Mutations in a nanobody directed at a Leeuwenhoekiella lipocalin-like protein

The starting design was a 118-residue nanobody (VHH) modelled against a lipocalin-like domain-containing protein from Leeuwenhoekiella, lying against it mainly through CDR3. All structures and effects reported here are a model's predictions, plausible but untested by experiment. Residues are numbered sequentially along each chain, not by an antibody scheme.

Target sequence: MYRFSFKSVNLLLGVLVLLTSCLEVKEDDRYPYTQDELMGAWETEIPLHQDEWTGITGVDLQANNQATIHLVDMSGAHEYTGSWEASGTQDLKVMEFSYDLKIEYTDPEMTRIHLGNVYVKDDQLVFSSSKLTLHKQE

Starting nanobody: QVQLVESGGGLVQAGGSLRLSCAASRSGSRIIRMGWYRQAPGKQRELVADISRDGNTNYADSVKGRFTIARDNAKNTAYLQMNSLKPEDTAVYYCNAIDSYFDMELLWGQGTQVTVSS

Structure prediction before any mutation:
């Protein structure tokens, strides 16, 4: 029954290693998260700019691209509804700035648009540039 | 939050010049890119020019050689010098910017009318 020599097994394993190495394309290191991976409520007790009492304290990224944004400013805590979009495998950019996550909401003054490059680690959503860190909520 | 304050539009004859200005209102903001888009009646909004904090520029082909974008990083202000204006440059010009204060906020101005008469 067995026809595979030791050389045949080694050749097959070598091919698998080469195929695995080719499949580890470097573009995967830049792969942004999908909407399913980012969906959820993310909050922080420590706003980014505590000394100015200003900043995002949470995002609730919901189905159908709906979002709720929590922030604090000098007039107090606020909650706004809006939308969000994750780039997934798309290369989303504006003015040559590539981003992984867009959050858009309207406050009494204007429409606000936030563009983030993000990662998730240990139930934390981290914005790479500002280091804003939001913790997954239950 | 940062607001964009626009100025410099108006009516001008073909062959004339205008200079648009766009200033970010908050001291201490770090504006990594600034630029202008324009929208003529019945057309989609299109890029005119943008400039990075390091001075790298992009221009639409339709304005190359006639328009120049520059910025003053200390004032968070961009300038669009528009020379050799044509009737087809008539549009509402919208300043935009990316501010890094809250991890990359995209800002749009309210727009400035530029009208070029023949």
């Amino acid at each position: 029954m067995y026809r595979f020599s030791f050389k045949s097994v080694n050749l097959l394993l070598g091919v698998l290693v080469l195929l695995t190495s080719c499949l580890e394309v470097k573009e995967d290191d830049r792969y942004p998260y999908t909407q399913d991976e980012l969906m959820g409520a993310w909050e922080t007790e420590i706003p980014l700019h505590q000394d100015e009492w200003t900043g995002i304290t949470g995002v609730d990224l919901q189905a159908n691209n709906q979002a709720t944004i929590h922030l604090v400013d000098m007039s107090g805590a606020h909650e706004y509804t809006g939308s969000w979009e994750a780039s997934g495998t798309q290369d989303l950019k504006v003015m040559e700035f590539s981003y992984d996550l867009k959050i858009e909401y309207t406050d009494p003054e204007m429409t606000r648009i936030h563009l983030g490059n993000v990662y998730v680690k240990d139930d934390q959503l981290v914005f790479s540039s500002s280091k804003l860190t939001l913790h997954k909520q239950e | 939050q940062v607001q964009l304050v626009e100025s410099g539009g108006g009516l001008v004859q073909a062959g004339g010049s205008l200079r648009l200005s766009c200033a970010a209102s908050r001291s201490g903001s770090r504006i990594i890119r600034m630029g202008w888009y324009r929208q003529a009646p019945g057309k989609q909004r299109e890029l005119v020019a943008d400039i990075s904090r390091d001075g790298n520029t992009n221009y639409a082909d339709s304005v190359k050689g006639r328009f120049t974008i520059a910025r003053d990083n200390a004032k968070n202000t961009a300038y669009l010098q528009m020379n050799s204006l044509k009737p087809e440059d008539t549009a509402v010009y919208y300043c935009n910017a990316i501010d890094s204060y809250f991890d990359m906020e995209l800002l749009w101005g309210q727009g400035t009318q530029v009208t070029v008469s023949s």

CDR3 ran alongside a target strand, with binder M104 and L106 forming backbone hydrogen bonds to target L115 and I113. Their side chains, together with binder I98, covered a hydrophobic patch made of target V94, M95, F97, I113 and L115. Between them, binder E105 formed a salt bridge with target R112. Binder F102 lay against the target's H49 loop and D103 near its S129 and S130, while CDR1 and CDR2 added contacts around target M95 and F97. Each trial mutated the working design, the best found up to that point, and was compared with it.

1. D50T in CDR2 was combined with L106M in CDR3. D50 had rested against target M95, and L106 against target V94, I113 and L115. Computed binding fell sharply, and the starting design was retained. The model could not place the variant reliably. A flexible methionine may have filled the patch less well than leucine, although D50T could equally have been responsible.

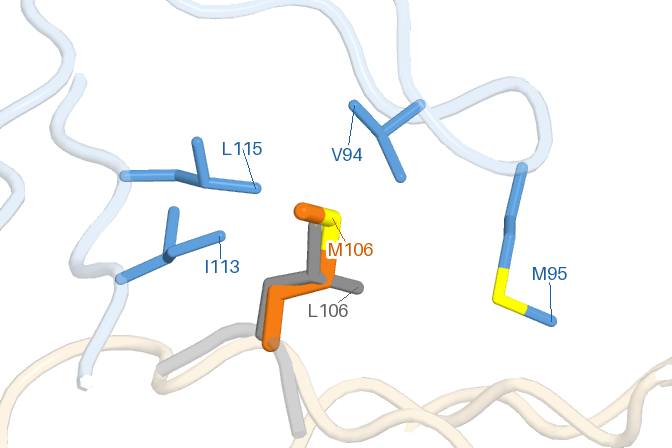
L106M beside target V94, M95, I113 and L115, with the old side chain gray, the new one orange and target residues blue. These views use one predicted model apiece and draw its polar contacts as dashes; the text goes by what most predictions agree on, which may be fewer bonds.

2. F102P and M104N were made in CDR3, where F102 had contacted target H49, T54 and G55, and M104 target F97 and L115. The pair was predicted to strengthen binding and entered the working design. P102 lay against target W53 and hydrogen-bonded through its backbone to target S130, though binder D103 lost contact with target F127. N104 preserved the methionine's contacts and added a hydrogen bond to the L115 backbone. The new bonds, or a loop stiffened by proline, may explain the gain.

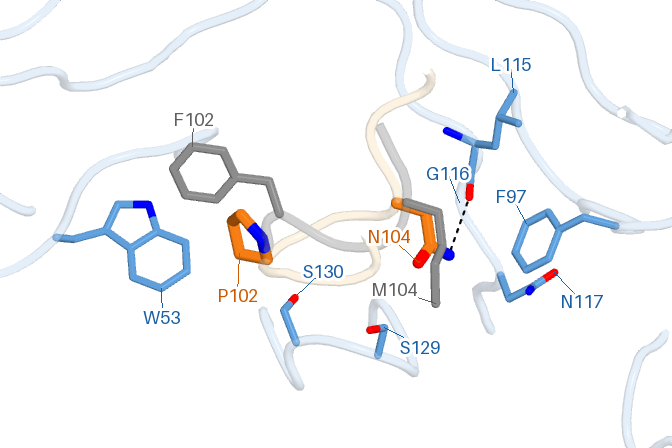
M104N and F102P with target W53, F97, L115 and S130.

3. P102S, D103N, N104R and L106G altered much of the CDR3 contact surface. P102 had met target W53 and S130, D103 had hydrogen-bonded to target H114 and S130, and N104 and L106 had paired with the target strand. Computed binding went down steeply, no dependable pose emerged, and the mutations were dropped. Glycine removed a hydrophobic side chain and arginine brought charge toward the patch, either of which could have been costly.

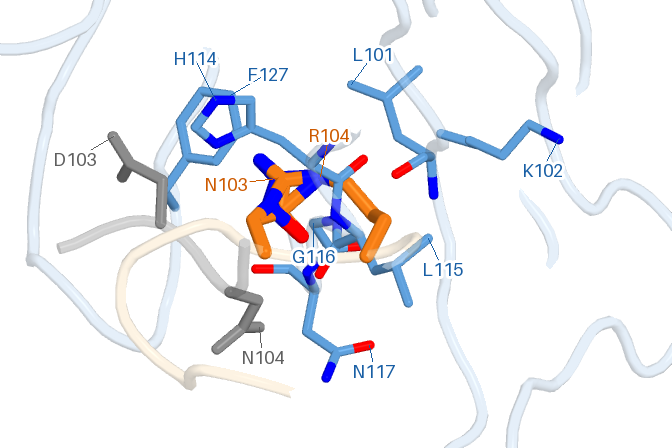
N104R and D103N, laid onto the earlier design's pose, near target H114, L115 and F127.

4. G35D in CDR1 was paired with S100G in CDR3. G35 had only grazed target M95, as S100 had target S129. These mutations were predicted to weaken binding greatly and were discarded. The complex was too uncertain to interpret, and such faint contacts do not explain the loss. Position 35 usually faces into the nanobody fold, where an aspartate may have been hard to accommodate.

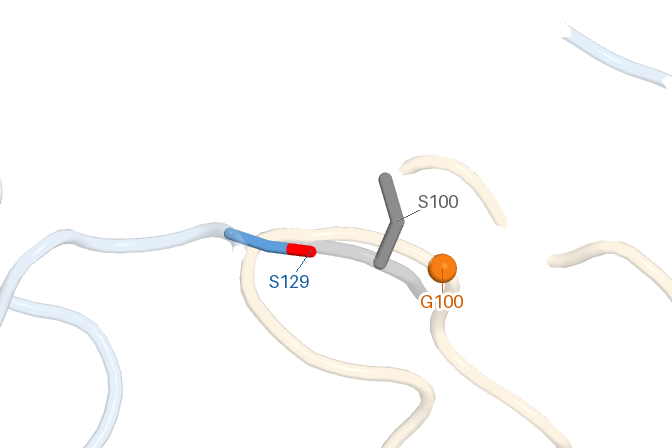
S100G next to target S129.

5. S52R in CDR2 accompanied I98V, P102D and N104I in CDR3. S52 had made no lasting contact; I98 had touched target M95, F97 and L115, P102 target W53 and S130, and N104 target F97 and L115. Computed binding rose markedly, and all four were carried forward. The pose shifted: binder R33 exchanged its contact with target M95 for a salt bridge to target E96, while framework V2 and L4 reached target R112 and M110. I104 kept the backbone pairing and set a hydrophobic side chain against F97 and L115. V98 retained only F97, D102 met target S130, and R52 just brushed E96. Isoleucine favors strands and plausibly suited this site, but no single mutation could be credited.

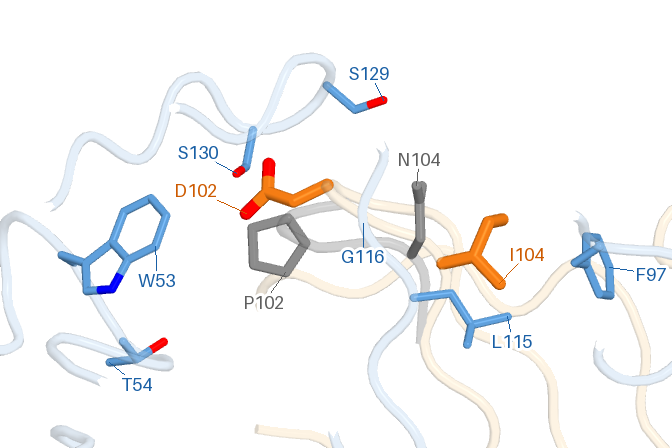
N104I and P102D with target W53, F97, L115 and S130.

6. D103S and I104L changed adjacent CDR3 residues. D103 had hydrogen-bonded to target H114 and S130 and lain against F127, while I104 had covered target F97 and L115. A large drop in computed binding followed, leaving the working design unchanged. The variant had no trustworthy placement. Serine probably could not reproduce the carboxylate's hydrogen bonds, and leucine's different branching may have added to the loss.

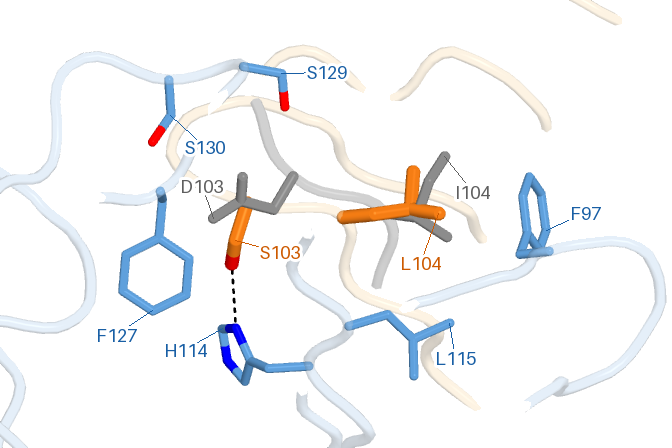
I104L and D103S among target F97, H114, L115, F127 and S130.

7. R33F in CDR1 was tested with V98I, L106V and L107V in CDR3. R33 had formed the salt bridge to target E96; V98 had touched target F97, L106 target V94, M95 and L115, and L107 target M110 and R112. The set was predicted to weaken binding and was not kept. F33 and I98 both settled against M95, but the E96 salt bridge disappeared, as did that between binder E105 and target R112. V106 held only I113, and V107 only M110. Lost charge pairs and the shorter reach of valine were likely causes.

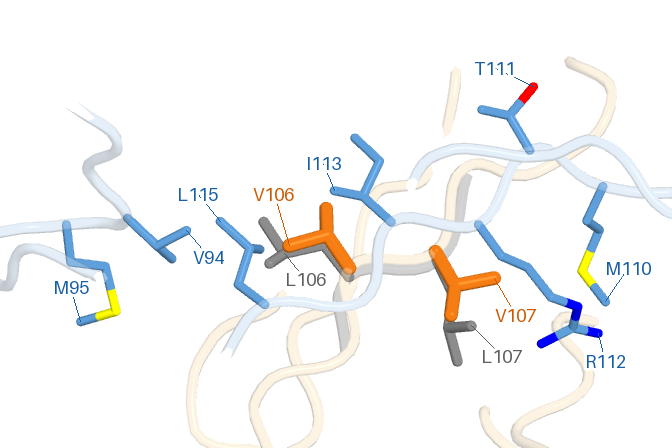
L106V and L107V with target V94, M95, M110, R112, I113 and L115.

8. V98I was tried again, now with L106I. V98 had contacted target F97, and L106 target V94, M95 and L115, besides pairing with the I113 backbone. Computed binding went up, and the working design took both mutations. I98 still met F97, and I106 kept V94, M95 and the backbone pairing but not L115. Binder E105 lost its salt bridge to target R112 and leaned against H114. The contacts offered no clear explanation, though isoleucine at 106 may have steadied the strand.

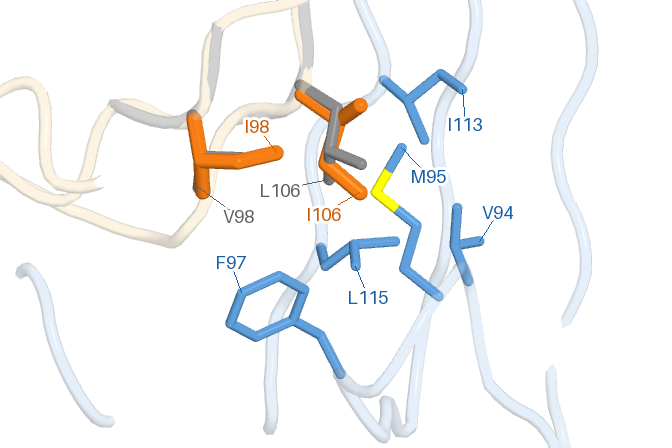
L106I and V98I against target V94, M95, F97, I113 and L115.

9. Y101H and D102S were made in CDR3. Y101 had rested on target H49, while D102 had hydrogen-bonded to H49 and touched target L48 and S130. Computed binding was essentially unchanged, so the working design stood. H101 made no persistent contact and S102 kept only S130, suggesting that the contacts with the H49 loop contributed little.

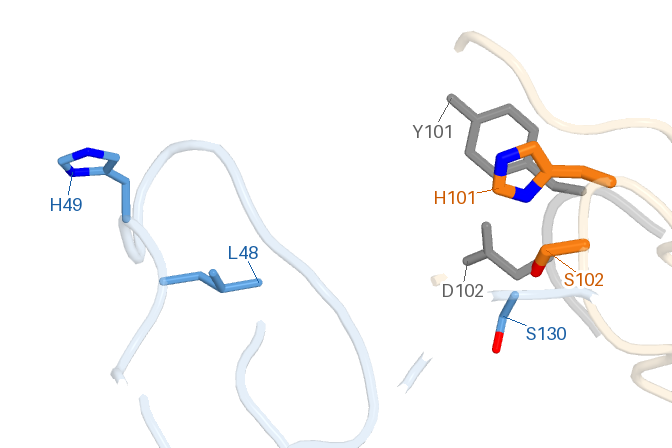
D102S and Y101H near target L48, H49 and S130.

10. D102F and I106L restored two starting residues. D102 had engaged target L48, H49 and S130, and I106 target V94 and M95. Together they were predicted to weaken binding, and neither was adopted. F102 touched the same residues without the hydrogen bond. L106 regained target L115, but framework W108 lost its side-chain contact with target T111. Since serine had also lacked that hydrogen bond without evident cost, phenylalanine's bulk or the loss of isoleucine seemed likelier causes.

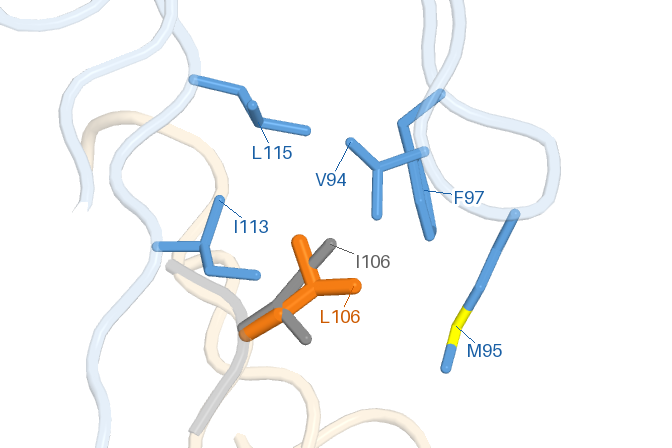
I106L with target V94, M95, F97, I113 and L115.

11. N96L and D102Q were combined in CDR3. Binder N96 had lightly touched target M95, and D102 had contacted target L48, H49 and S130. Computed binding stayed about level, and the variant was set aside. L96 sat more fully against M95, Q102 kept only S130, and binder Y101 left H49. Either these changes offset each other or, as trial 9 suggested for the H49 contacts, they mattered little.

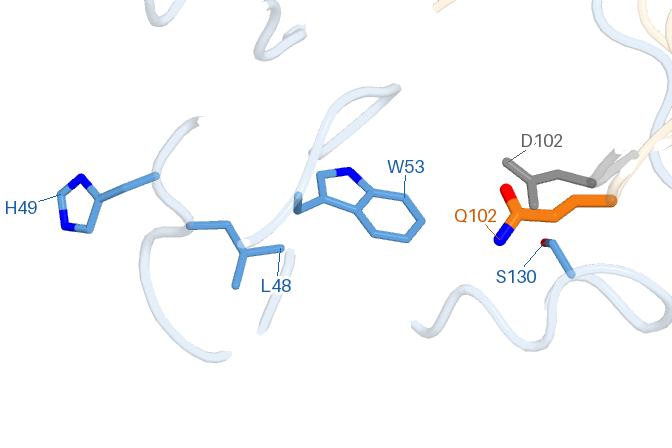
D102Q near target L48, H49, W53 and S130.

12. D102N and I104D moved a negative charge along CDR3. D102 had faced the target's H49 loop, and I104 had covered target F97 and L115. The variant was predicted to weaken binding severely and was rejected. Its position on the target was unresolved. Because serine and glutamine had appeared tolerable at 102, the likelier cause was a carboxylate against the hydrophobic patch, where neutral asparagine had earlier been accepted.

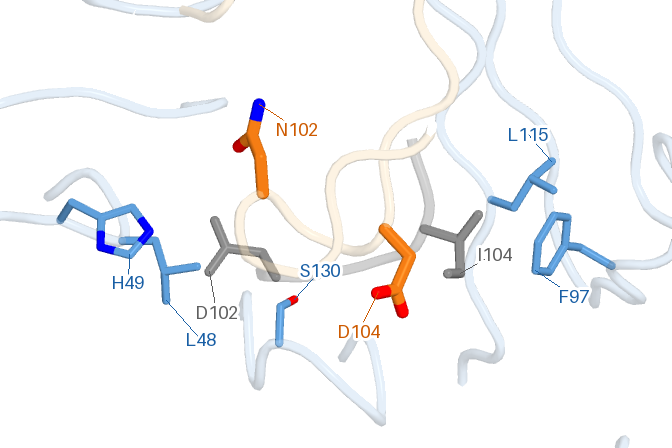
I104D and D102N, laid onto the earlier design's pose, with target L48, H49, F97, L115 and S130.

13. R33V in CDR1 was joined by N96A, E105K and L107F in CDR3. R33 had paired with target E96, N96 had skimmed target M95, E105 had hydrogen-bonded to target H114, and L107 had lain against target M110 and R112. Computed binding dropped heavily, with no credible complex, and none was retained. Removing the salt bridge and placing lysine near R112 were both plausible penalties.

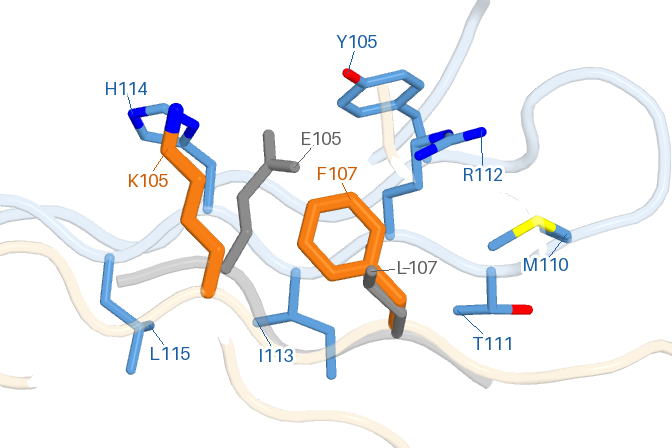
E105K and L107F, laid onto the earlier design's pose, beside target M110, R112 and H114.

14. N96A was paired with I106Y. Binder N96 had made marginal contact with target M95, whereas I106 had sat against target V94 and M95 and paired with I113. These too were predicted to weaken binding substantially and were abandoned. The model found no convincing arrangement. Tyrosine may have been too large to fit beside the paired strands, although N96A was never tested alone.

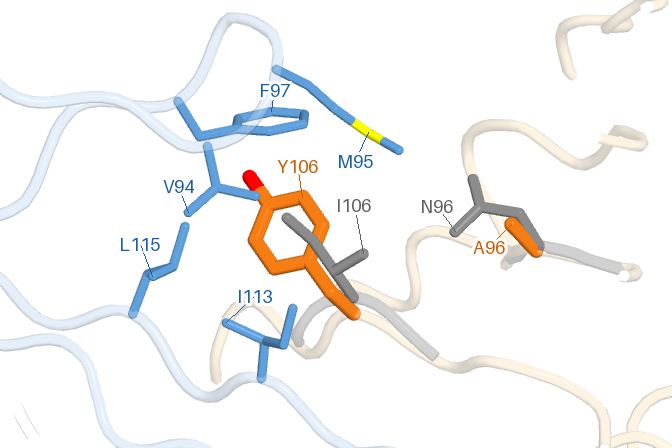
I106Y and N96A, laid onto the earlier design's pose, near target V94, M95, F97 and I113.

15. Y101V, D102W, E105N and L107F were introduced in CDR3. Y101 and D102 had contacted target H49, E105 target H114, and L107 target M110 and R112. Computed binding went far down, and the working design was kept. V101 only brushed target S130, and W102 reached target I56 and L132. N105 and F107 preserved their predecessors' contacts, but binder D103 lost its hold on H114. The bulky tryptophan may have displaced the loop and disturbed this neighbor.

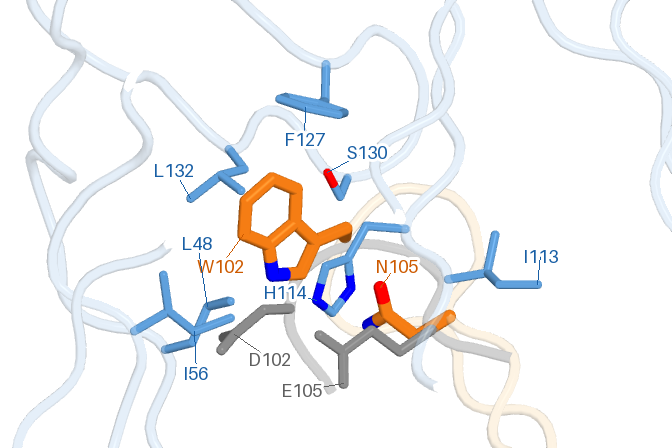
D102W and E105N, with the old binder laid onto the new pose, among target L48, I56, H114, S130 and L132.

16. S27G in CDR1 was made with N96Q, D103E and L107F in CDR3. S27 had grazed target E52 and N96 target M95; D103 had hydrogen-bonded to target H114 and S130, and L107 had touched target M110 and R112. The combination was predicted to weaken binding strongly and was not adopted. G27 lost contact, Q96 met M95, and F107 kept leucine's partners. E103 still bonded to S130 and reached target L115 and S129, but lacked the H114 hydrogen bond. Binder Y37, I106 and W108 all lost contact with M95, so the larger side chains may have pushed the nanobody off that residue.

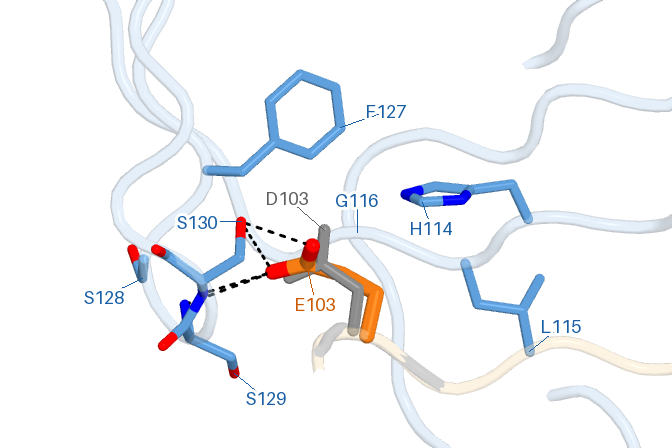
D103E with target H114, L115, F127, S129 and S130.

The best design overall came from trial 8. It differed from the start by S52R, F102D, M104I and L106I, position 98 having returned to isoleucine. Its computed binding was far stronger than that of the starting design, and its interface was modelled with confidence.

Final nanobody: QVQLVESGGGLVQAGGSLRLSCAASRSGSRIIRMGWYRQAPGKQRELVADIRRDGNTNYADSVKGRFTIARDNAKNTAYLQMNSLKPEDTAVYYCNAIDSYDDIEILWGQGTQVTVSS

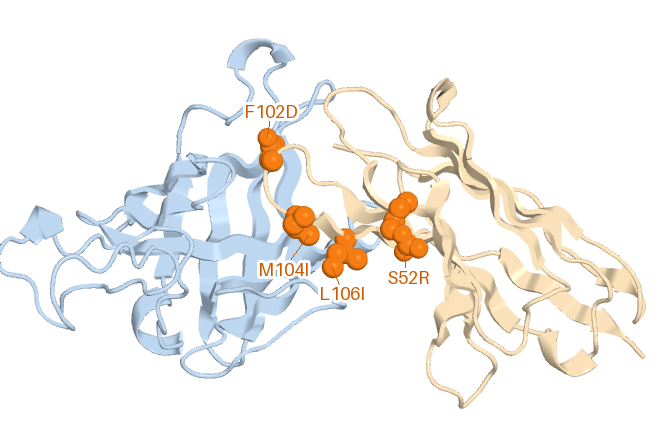
The final complex, with the target pale blue, the binder pale orange and side chains that differ from the start shown as orange spheres.

The predictions favored a binder that extended the target's sheet, with backbone hydrogen bonds from binder 104, 106 and 108 to target L115, I113 and T111. Isoleucines at binder 98, 104 and 106 suited the patch around target V94, M95, F97 and L115, and leucine at 107 suited target M110 and R112. The preferred polar contacts were binder D103 with target H114 and S130, binder E105 with H114, and binder R33 with target E96. Binder 102 accepted aspartate, serine or glutamine more readily than a large aromatic residue. Because every trial combined mutations, individual preferences remained inferences. With that caution, the predictions argued against replacing D103 or R33, placing a charge at 104, putting lysine at 105, making 106 smaller or aromatic, and putting phenylalanine at 107.